The target is the RNA-binding protein Hfq from the Terrabacteria group.

Target sequence: MARTPTNLQDAVLNQIRKGNIPVTVYLVNGVQLKGVIRAFDNFTVMLEHEGKQLMVYKHAISTVSPMRPVNYLPASANAEQRRPAPAEGPGGG

Starting binder sequence: PEPVRLTRAEAEAVQRAALRHNVLPLAEEDEGGEDAFPFGRAALRRLMRLPSFRRQLRGLPRRFWRRVSQ

Predicted complex (target, then binder):
Amino acid sequence: MARTPTNLQDAVLNQIRKGNIPVTVYLVNGVQLKGVIRAFDNFTVMLEHEGKQLMVYKHAISTVSPMRPVNYLPASANAEQRRPAPAEGPGGG
Amino acid sequence: PEPVRLTRAEAEAVQRAALRHNVLPLAEEDEGGEDAFPFGRAALRRLMRLPSFRRQLRGLPRRFWRRVSQ
Repeated sequence: MARTPTNLQDAVLNQIRKGNIPVTVYLVNGVQLKGVIRAFDNFTVMLEHEGKQLMVYKHAISTVSPMRPVNYLPASANAEQRRPAPAEGPGGG
Repeated sequence: PEPVRLTRAEAEAVQRAALRHNVLPLAEEDEGGEDAFPFGRAALRRLMRLPSFRRQLRGLPRRFWRRVSQ
């Protein structure tokens, strides 16, 4: 009935999806797919690859490698610790 | 090659360690339980070659190490 992926796996995939972080998906058969995760559930990942939506089963995926670091830890920088604007001044070159 | 089936705690430790190297190995959840998190053996073997990855997993019990060495 309830399938409960690890809390960490779900949290990381959700951060990748929300952040539109490009990924390389490595399949167990050796194929690599580059794209953006648009949705996922317990069994599948919806990947936008070269303008097409691909539904990829998680059992076919070996690893997901995001192209930039995913913030999955309880960062001290929640919304209240957002970085201030740069000091260079707005609108300037 | 058979997937490496890990408990939930072991699977999350593997994933946390891999994320320090910007990689998320996926485990499909079947029915829950201690050995419900299959990881592909090839992916684990590649990650286990990283010294910092192995170091982060040193605290796992010996049954984990037995499973990954099979």

All structures and binding effects described here are computed rather than measured, and they may be mistaken.

In the first round, the binder edits V23Y and E29Y are together likely a large setback. In the starting design, these loop residues rest against target T63 and P5, respectively. With two tyrosines, the binder cannot be placed reliably on Hfq. The rings may be too bulky for these sites, but neither can be blamed individually, and the starting design remains the incumbent.

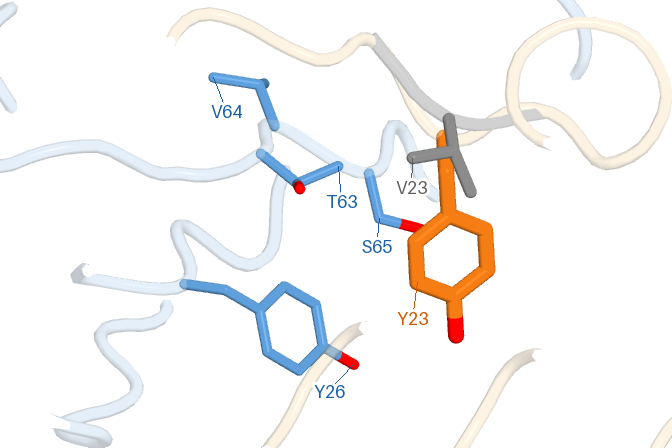
Binder edit V23Y beside target Y26, T63, V64 and S65, with the old side chain in gray, the new one in orange and target residues in blue. In every panel, a dashed line is a polar contact in that particular model; a bond that most other predictions lack is treated as absent in the text.

Carrying R8L, the binder is predicted to attach far less firmly. R8, in its first helix, only grazes target T4, P5 and T6, yet the leucine variant has no well-defined binding mode. Such faint contacts do not explain the loss, although replacing a charge with a hydrophobic group could disturb the binder itself.

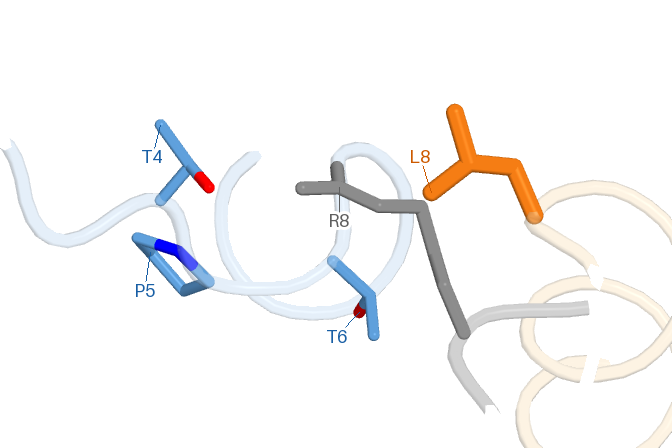
R8L, superposed on the earlier pose, near target T4, P5 and T6.

The third round models P25H with L26D, and the pair appears to impair binding severely. In the binder's loop, P25 only brushes the target, whereas L26 nestles against target Q9, I61 and V64 and shares a backbone hydrogen bond with S62. No credible complex emerges for the variant. Burying a carboxylate in this largely nonpolar site would plausibly be costly, though the histidine may contribute too.

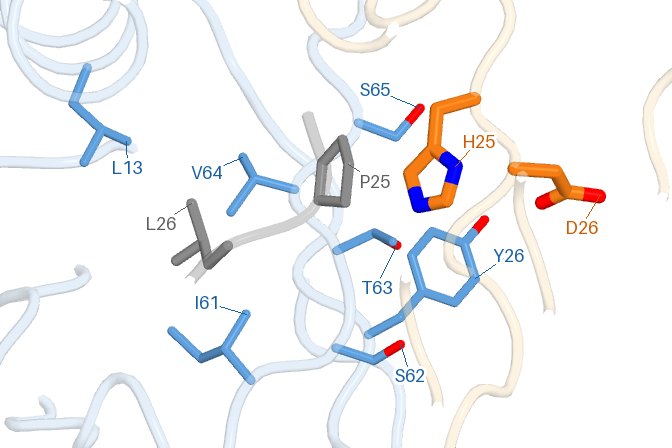
P25H and L26D, superposed on the earlier pose, with target L13, I61, S62, T63 and V64.

Our calculations indicate that V23I with E28Q favors complex formation. Both loop positions keep their partners: binder I23 lies against target T63, and binder Q28 against target H59. Isoleucine retains valine's branching and may cover the threonine more fully, while glutamine preserves glutamate's length without its charge. Either could account for the gain, and both pass into the new incumbent.

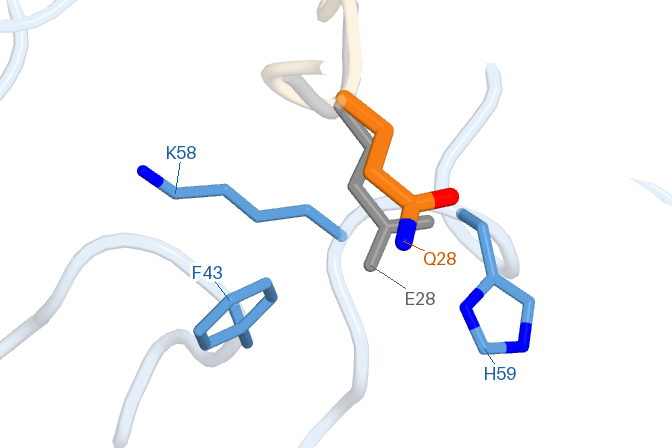
E28Q with target F43, K58 and H59.

In the fifth round, L26N is likely a setback. The incumbent's leucine touches target Q9, K58, I61 and V64. Asparagine keeps the I61 contact and the backbone bond to S62, and it forms hydrogen bonds to Q9 and the backbones of K58 and I61, but it no longer meets V64. These polar interactions apparently cannot repay the loss of hydrophobic packing, so leucine stays.

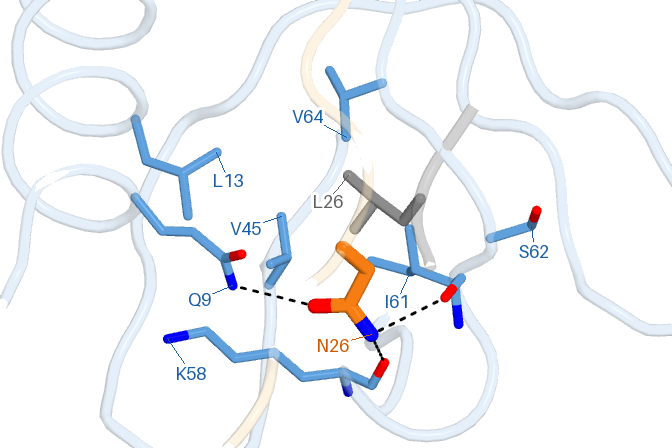
L26N among target Q9, K58, I61, S62 and V64.

With L26P, the binder is expected to hold the target far more weakly. No dependable pose is found. Proline lacks an amide hydrogen and constrains the main chain, so it probably disrupts the backbone pairing with target S62 while also giving up leucine's reach toward I61 and V64.

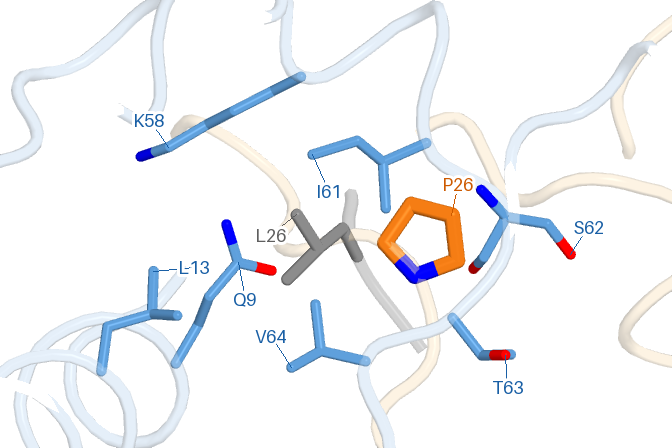
L26P, superposed on the earlier pose, with target Q9, K58, I61, S62 and V64.

The seventh round models Q15F, which appears to impair binding. Q15, in the binder's first helix, hydrogen-bonds to target Q9, whereas phenylalanine can only lean against that residue. Binder L19, a turn along the helix, also loses contact with target L8. The ring thus seems to remove a polar match and unsettle the neighboring packing.

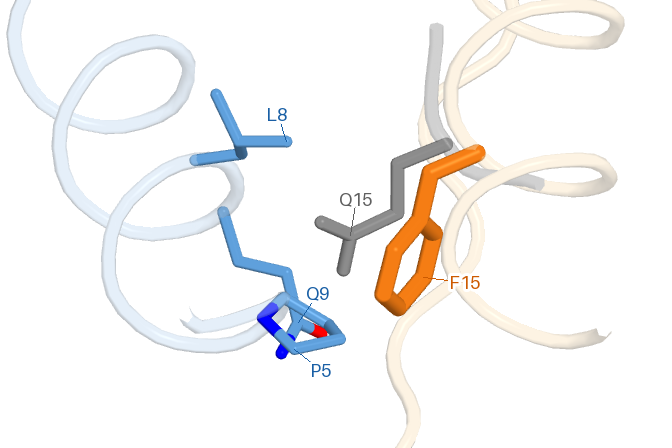
Q15F beside target P5, L8 and Q9.

By our calculations, L24P with Q28A strongly disfavors complex formation. Binder L24 normally covers target V12 and L13 and pairs its backbone with V64, while binder Q28 touches target H59. The variant has no trustworthy placement. Proline plausibly spoils both roles of the leucine, but its effect cannot be separated from the shortening at position 28.

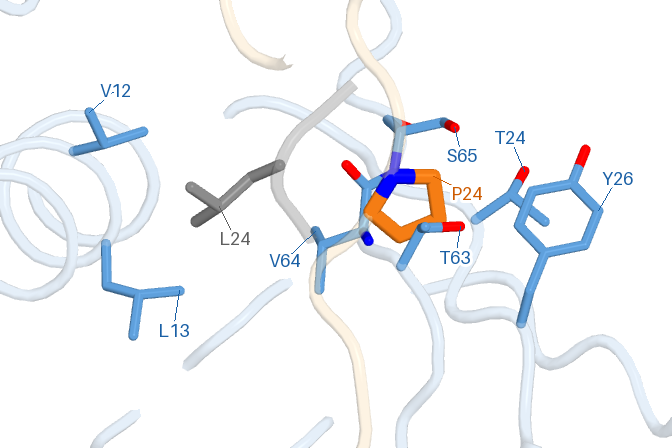
L24P, superposed on the earlier pose, near target V12, L13 and V64.

In the ninth round, P25T with A27G is likely a major setback. Binder P25 skims target Q9, S62 and T63, and the backbone of binder A27 hydrogen-bonds to Q9. After the edits, the bound arrangement becomes uncertain. Removing a proline and adding a glycine both increase flexibility, which may make the loop harder to hold in its binding shape.

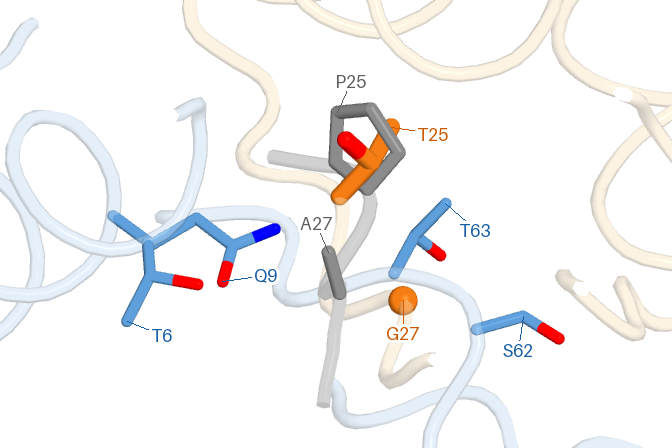
P25T and A27G with target T6, Q9, S62 and T63.

Carrying L19Y, the binder is predicted to attach much less firmly. L19 projects from the first helix onto a hydrophobic patch formed by target L8, V12 and Y72. Tyrosine keeps these partners and adds a hydrogen bond to the L8 backbone, but binder L26 loses touch with target K58. The larger ring may strain the fit, although the contacts alone hardly account for so large a decline.

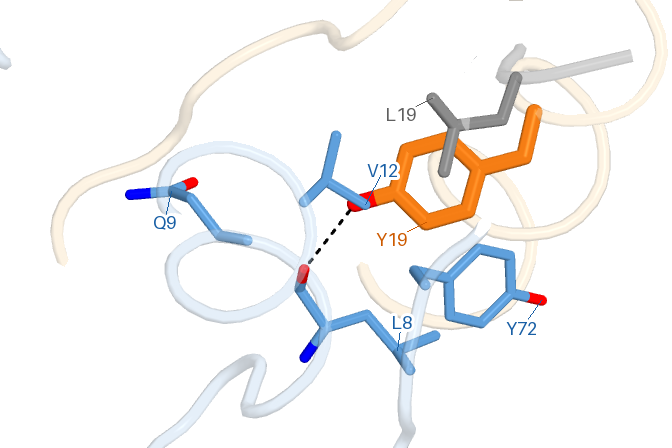
L19Y with target L8, Q9, V12 and Y72.

The eleventh round models G40A, and it appears to enhance binding. The glycine, in the loop before the binder's second helix, has no persistent contact with Hfq, whereas alanine rests against target S62. The added methyl group probably fills a small gap and may also stiffen the loop. G40A joins V23I and E28Q in the incumbent.

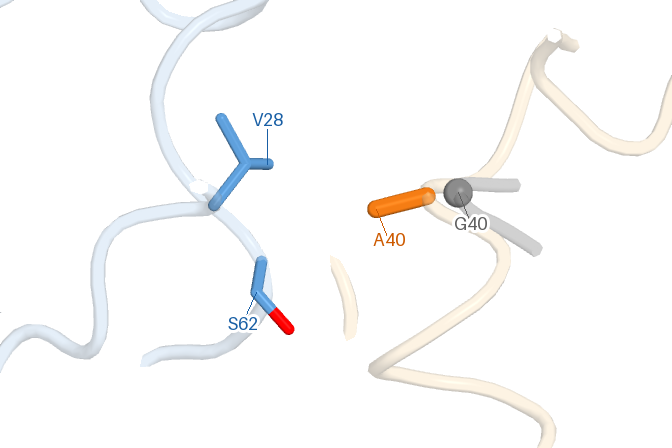
G40A near target V28 and S62.

Our calculations indicate that P25V disfavors complex formation. Like proline, valine makes only glancing contact with target Q9, S62 and T63. Elsewhere, binder N22 gains hydrogen bonds to the backbones of target R68 and V70, while binder Q15 loses its bond to Q9. This redistribution suggests that proline matters mainly by shaping the loop and positioning other residues.

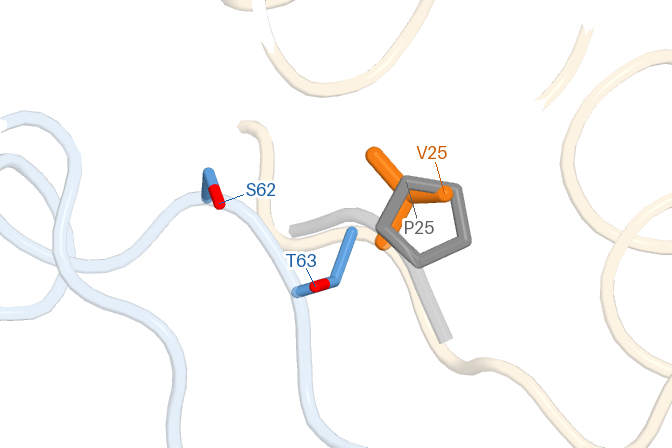
P25V beside target S62 and T63.

In the thirteenth round, N22M is likely a severe setback. The binder's loop asparagine sits against target P66 and hydrogen-bonds to its backbone, but the methionine variant yields no convincing pose. A longer, nonpolar side chain is presumably a poor partner for the target's exposed main chain.

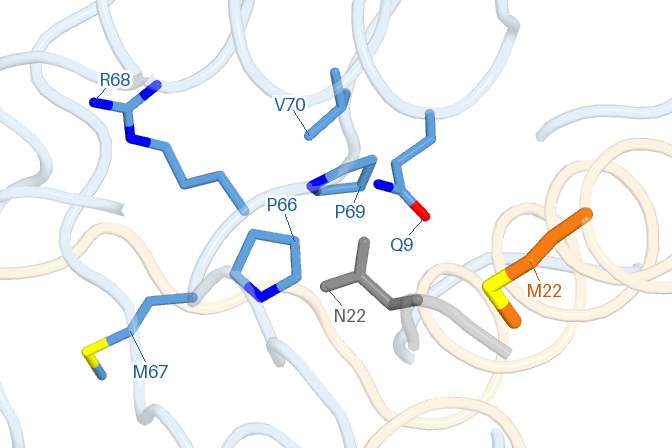
N22M, superposed on the earlier pose, along target P66 to V70.

With L24F, the binder is expected to attach less firmly. Phenylalanine preserves the backbone bond to target V64 and the contact with V12, but exchanges L13 for Q9. Binder R8, E12 and Q15 pick up contacts with target P5 or T6, without offsetting the loss. A flat ring seems to fit the surface of V12 and L13 less well than branched leucine does.

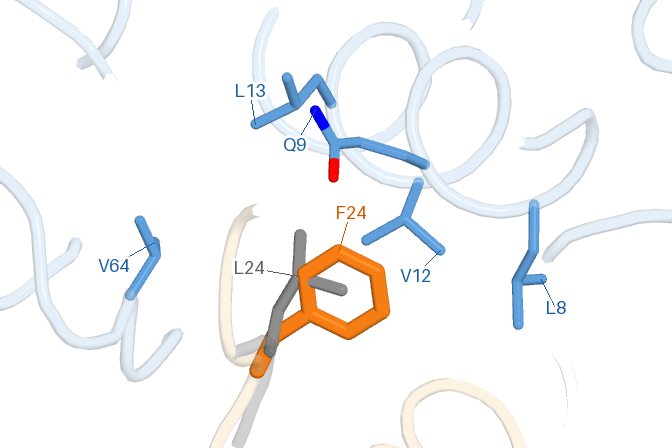
L24F among target Q9, V12, L13 and V64.

Modeled next is L19I with A42W, which appears to impair binding greatly. Binder L19 lies on target L8, V12 and Y72, while A42, in the binder's second helix, has no stable target partner. The variant cannot be positioned with any certainty. Isoleucine's branching near the backbone could disturb the first helix, or tryptophan could crowd the second, and this round cannot distinguish the two.

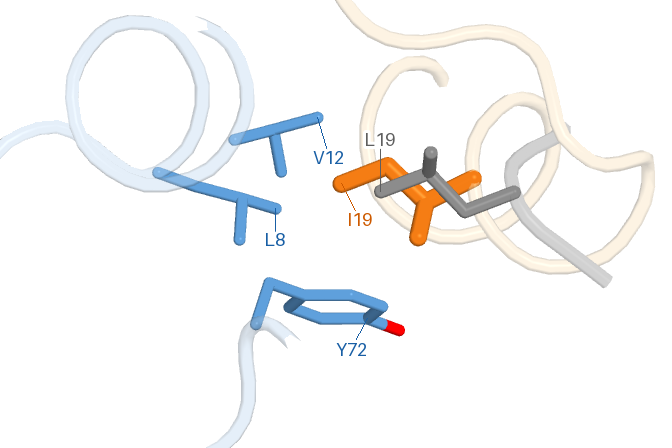
L19I, superposed on the earlier pose, with target L8, V12 and Y72.

In our calculations, N22Q is roughly neutral toward complex formation. The residue gives up its interactions with target P66, instead touching P69 and forming a backbone hydrogen bond to S65. Binder L24 gains packing against target V64, and binder Q28 bonds to the backbone of target H59. These exchanges seem to cancel, and the incumbent keeps N22.

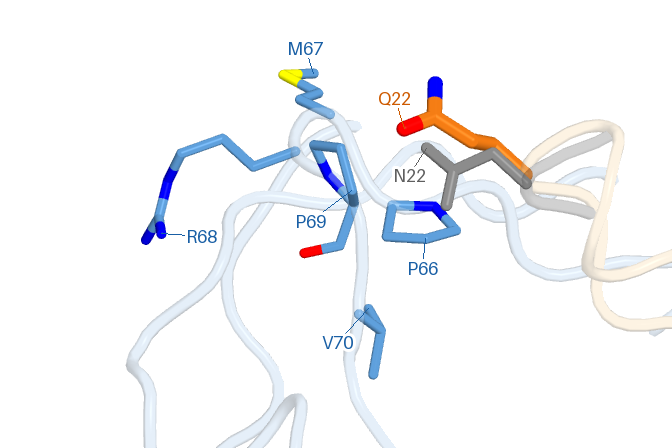
N22Q along target P66 to V70.

In the seventeenth round, A43R is likely a large setback. The alanine, in the binder's second helix, sits against target S62, whereas arginine leaves S62 and extends to target Y26 and T63. A long, charged side chain may prevent the close approach that a methyl group permits.

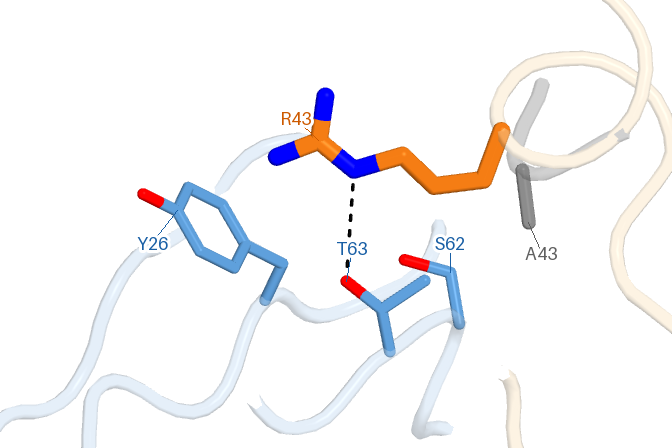
A43R with target Y26, S62 and T63, the earlier binder superposed on the new pose.

Carrying Q15N and A43H, the binder is predicted to attach far less firmly. The shorter N15 loses the hydrogen bond to target Q9, and H43 trades target S62 for Y26 and T63, hydrogen-bonding to the latter. The binder shifts, so that its L19 leaves target L8 and V12 and its N22 bonds to the backbones of R68 and V70 instead of P66. Both edits echo earlier losses at these positions, but their shares are unresolved.

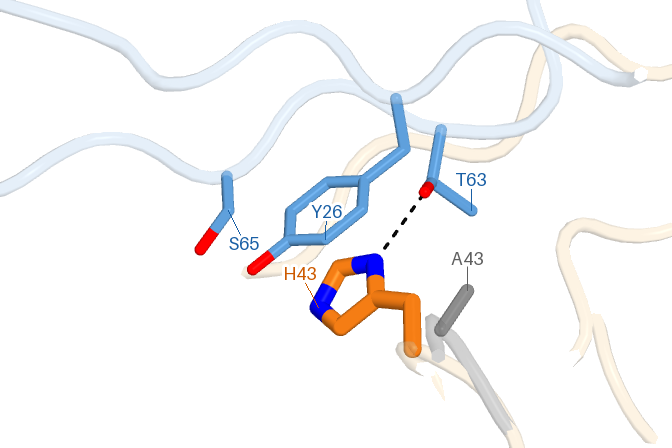
A43H with target Y26, T63 and S65, the earlier binder superposed on the new pose.

The best design overall carries V23I, E28Q and G40A. Its interface is modeled with confidence, and it is predicted to bind far better than the starting design.

Final binder sequence: PEPVRLTRAEAEAVQRAALRHNILPLAQEDEGGEDAFPFARAALRRLMRLPSFRRQLRGLPRRFWRRVSQ

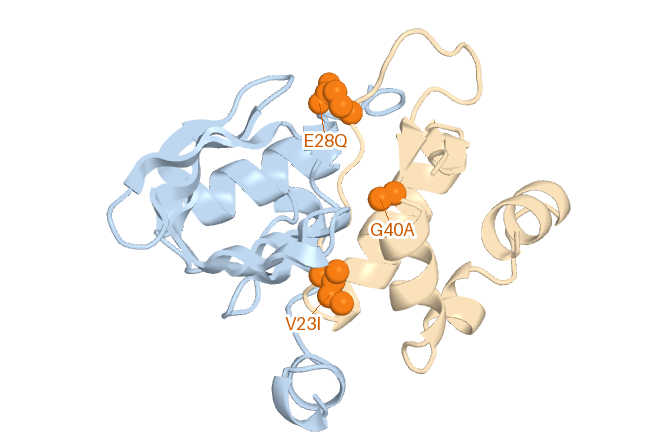
The final complex, with Hfq in pale blue, the binder in pale orange and the side chains that differ from the start as orange spheres.

Taken together, the predictions favor a binder whose loop pairs with the target strand at S62 and V64, with leucines at binder positions 24 and 26 covering target V12, L13, I61 and V64. In the binder's first helix, they favor leucine at 19 for the patch of target L8, V12 and Y72, and glutamine at 15 to hydrogen-bond with target Q9. Binder position 22 suits an amide, either asparagine or glutamine, and proline at 25 appears to support the loop's shape. Alanines at binder positions 40 and 43 fit closely against target S62, while I23 and Q28 are supported only as a pair.

The predictions argue against aromatic rings at binder positions 15, 19 and 24, a polar residue or proline at 26, hydrophobic replacements at 8 and 22, and bulk at 43. Additional hydrogen bonds bring no predicted benefit here when they come at the expense of well-fitted aliphatic packing.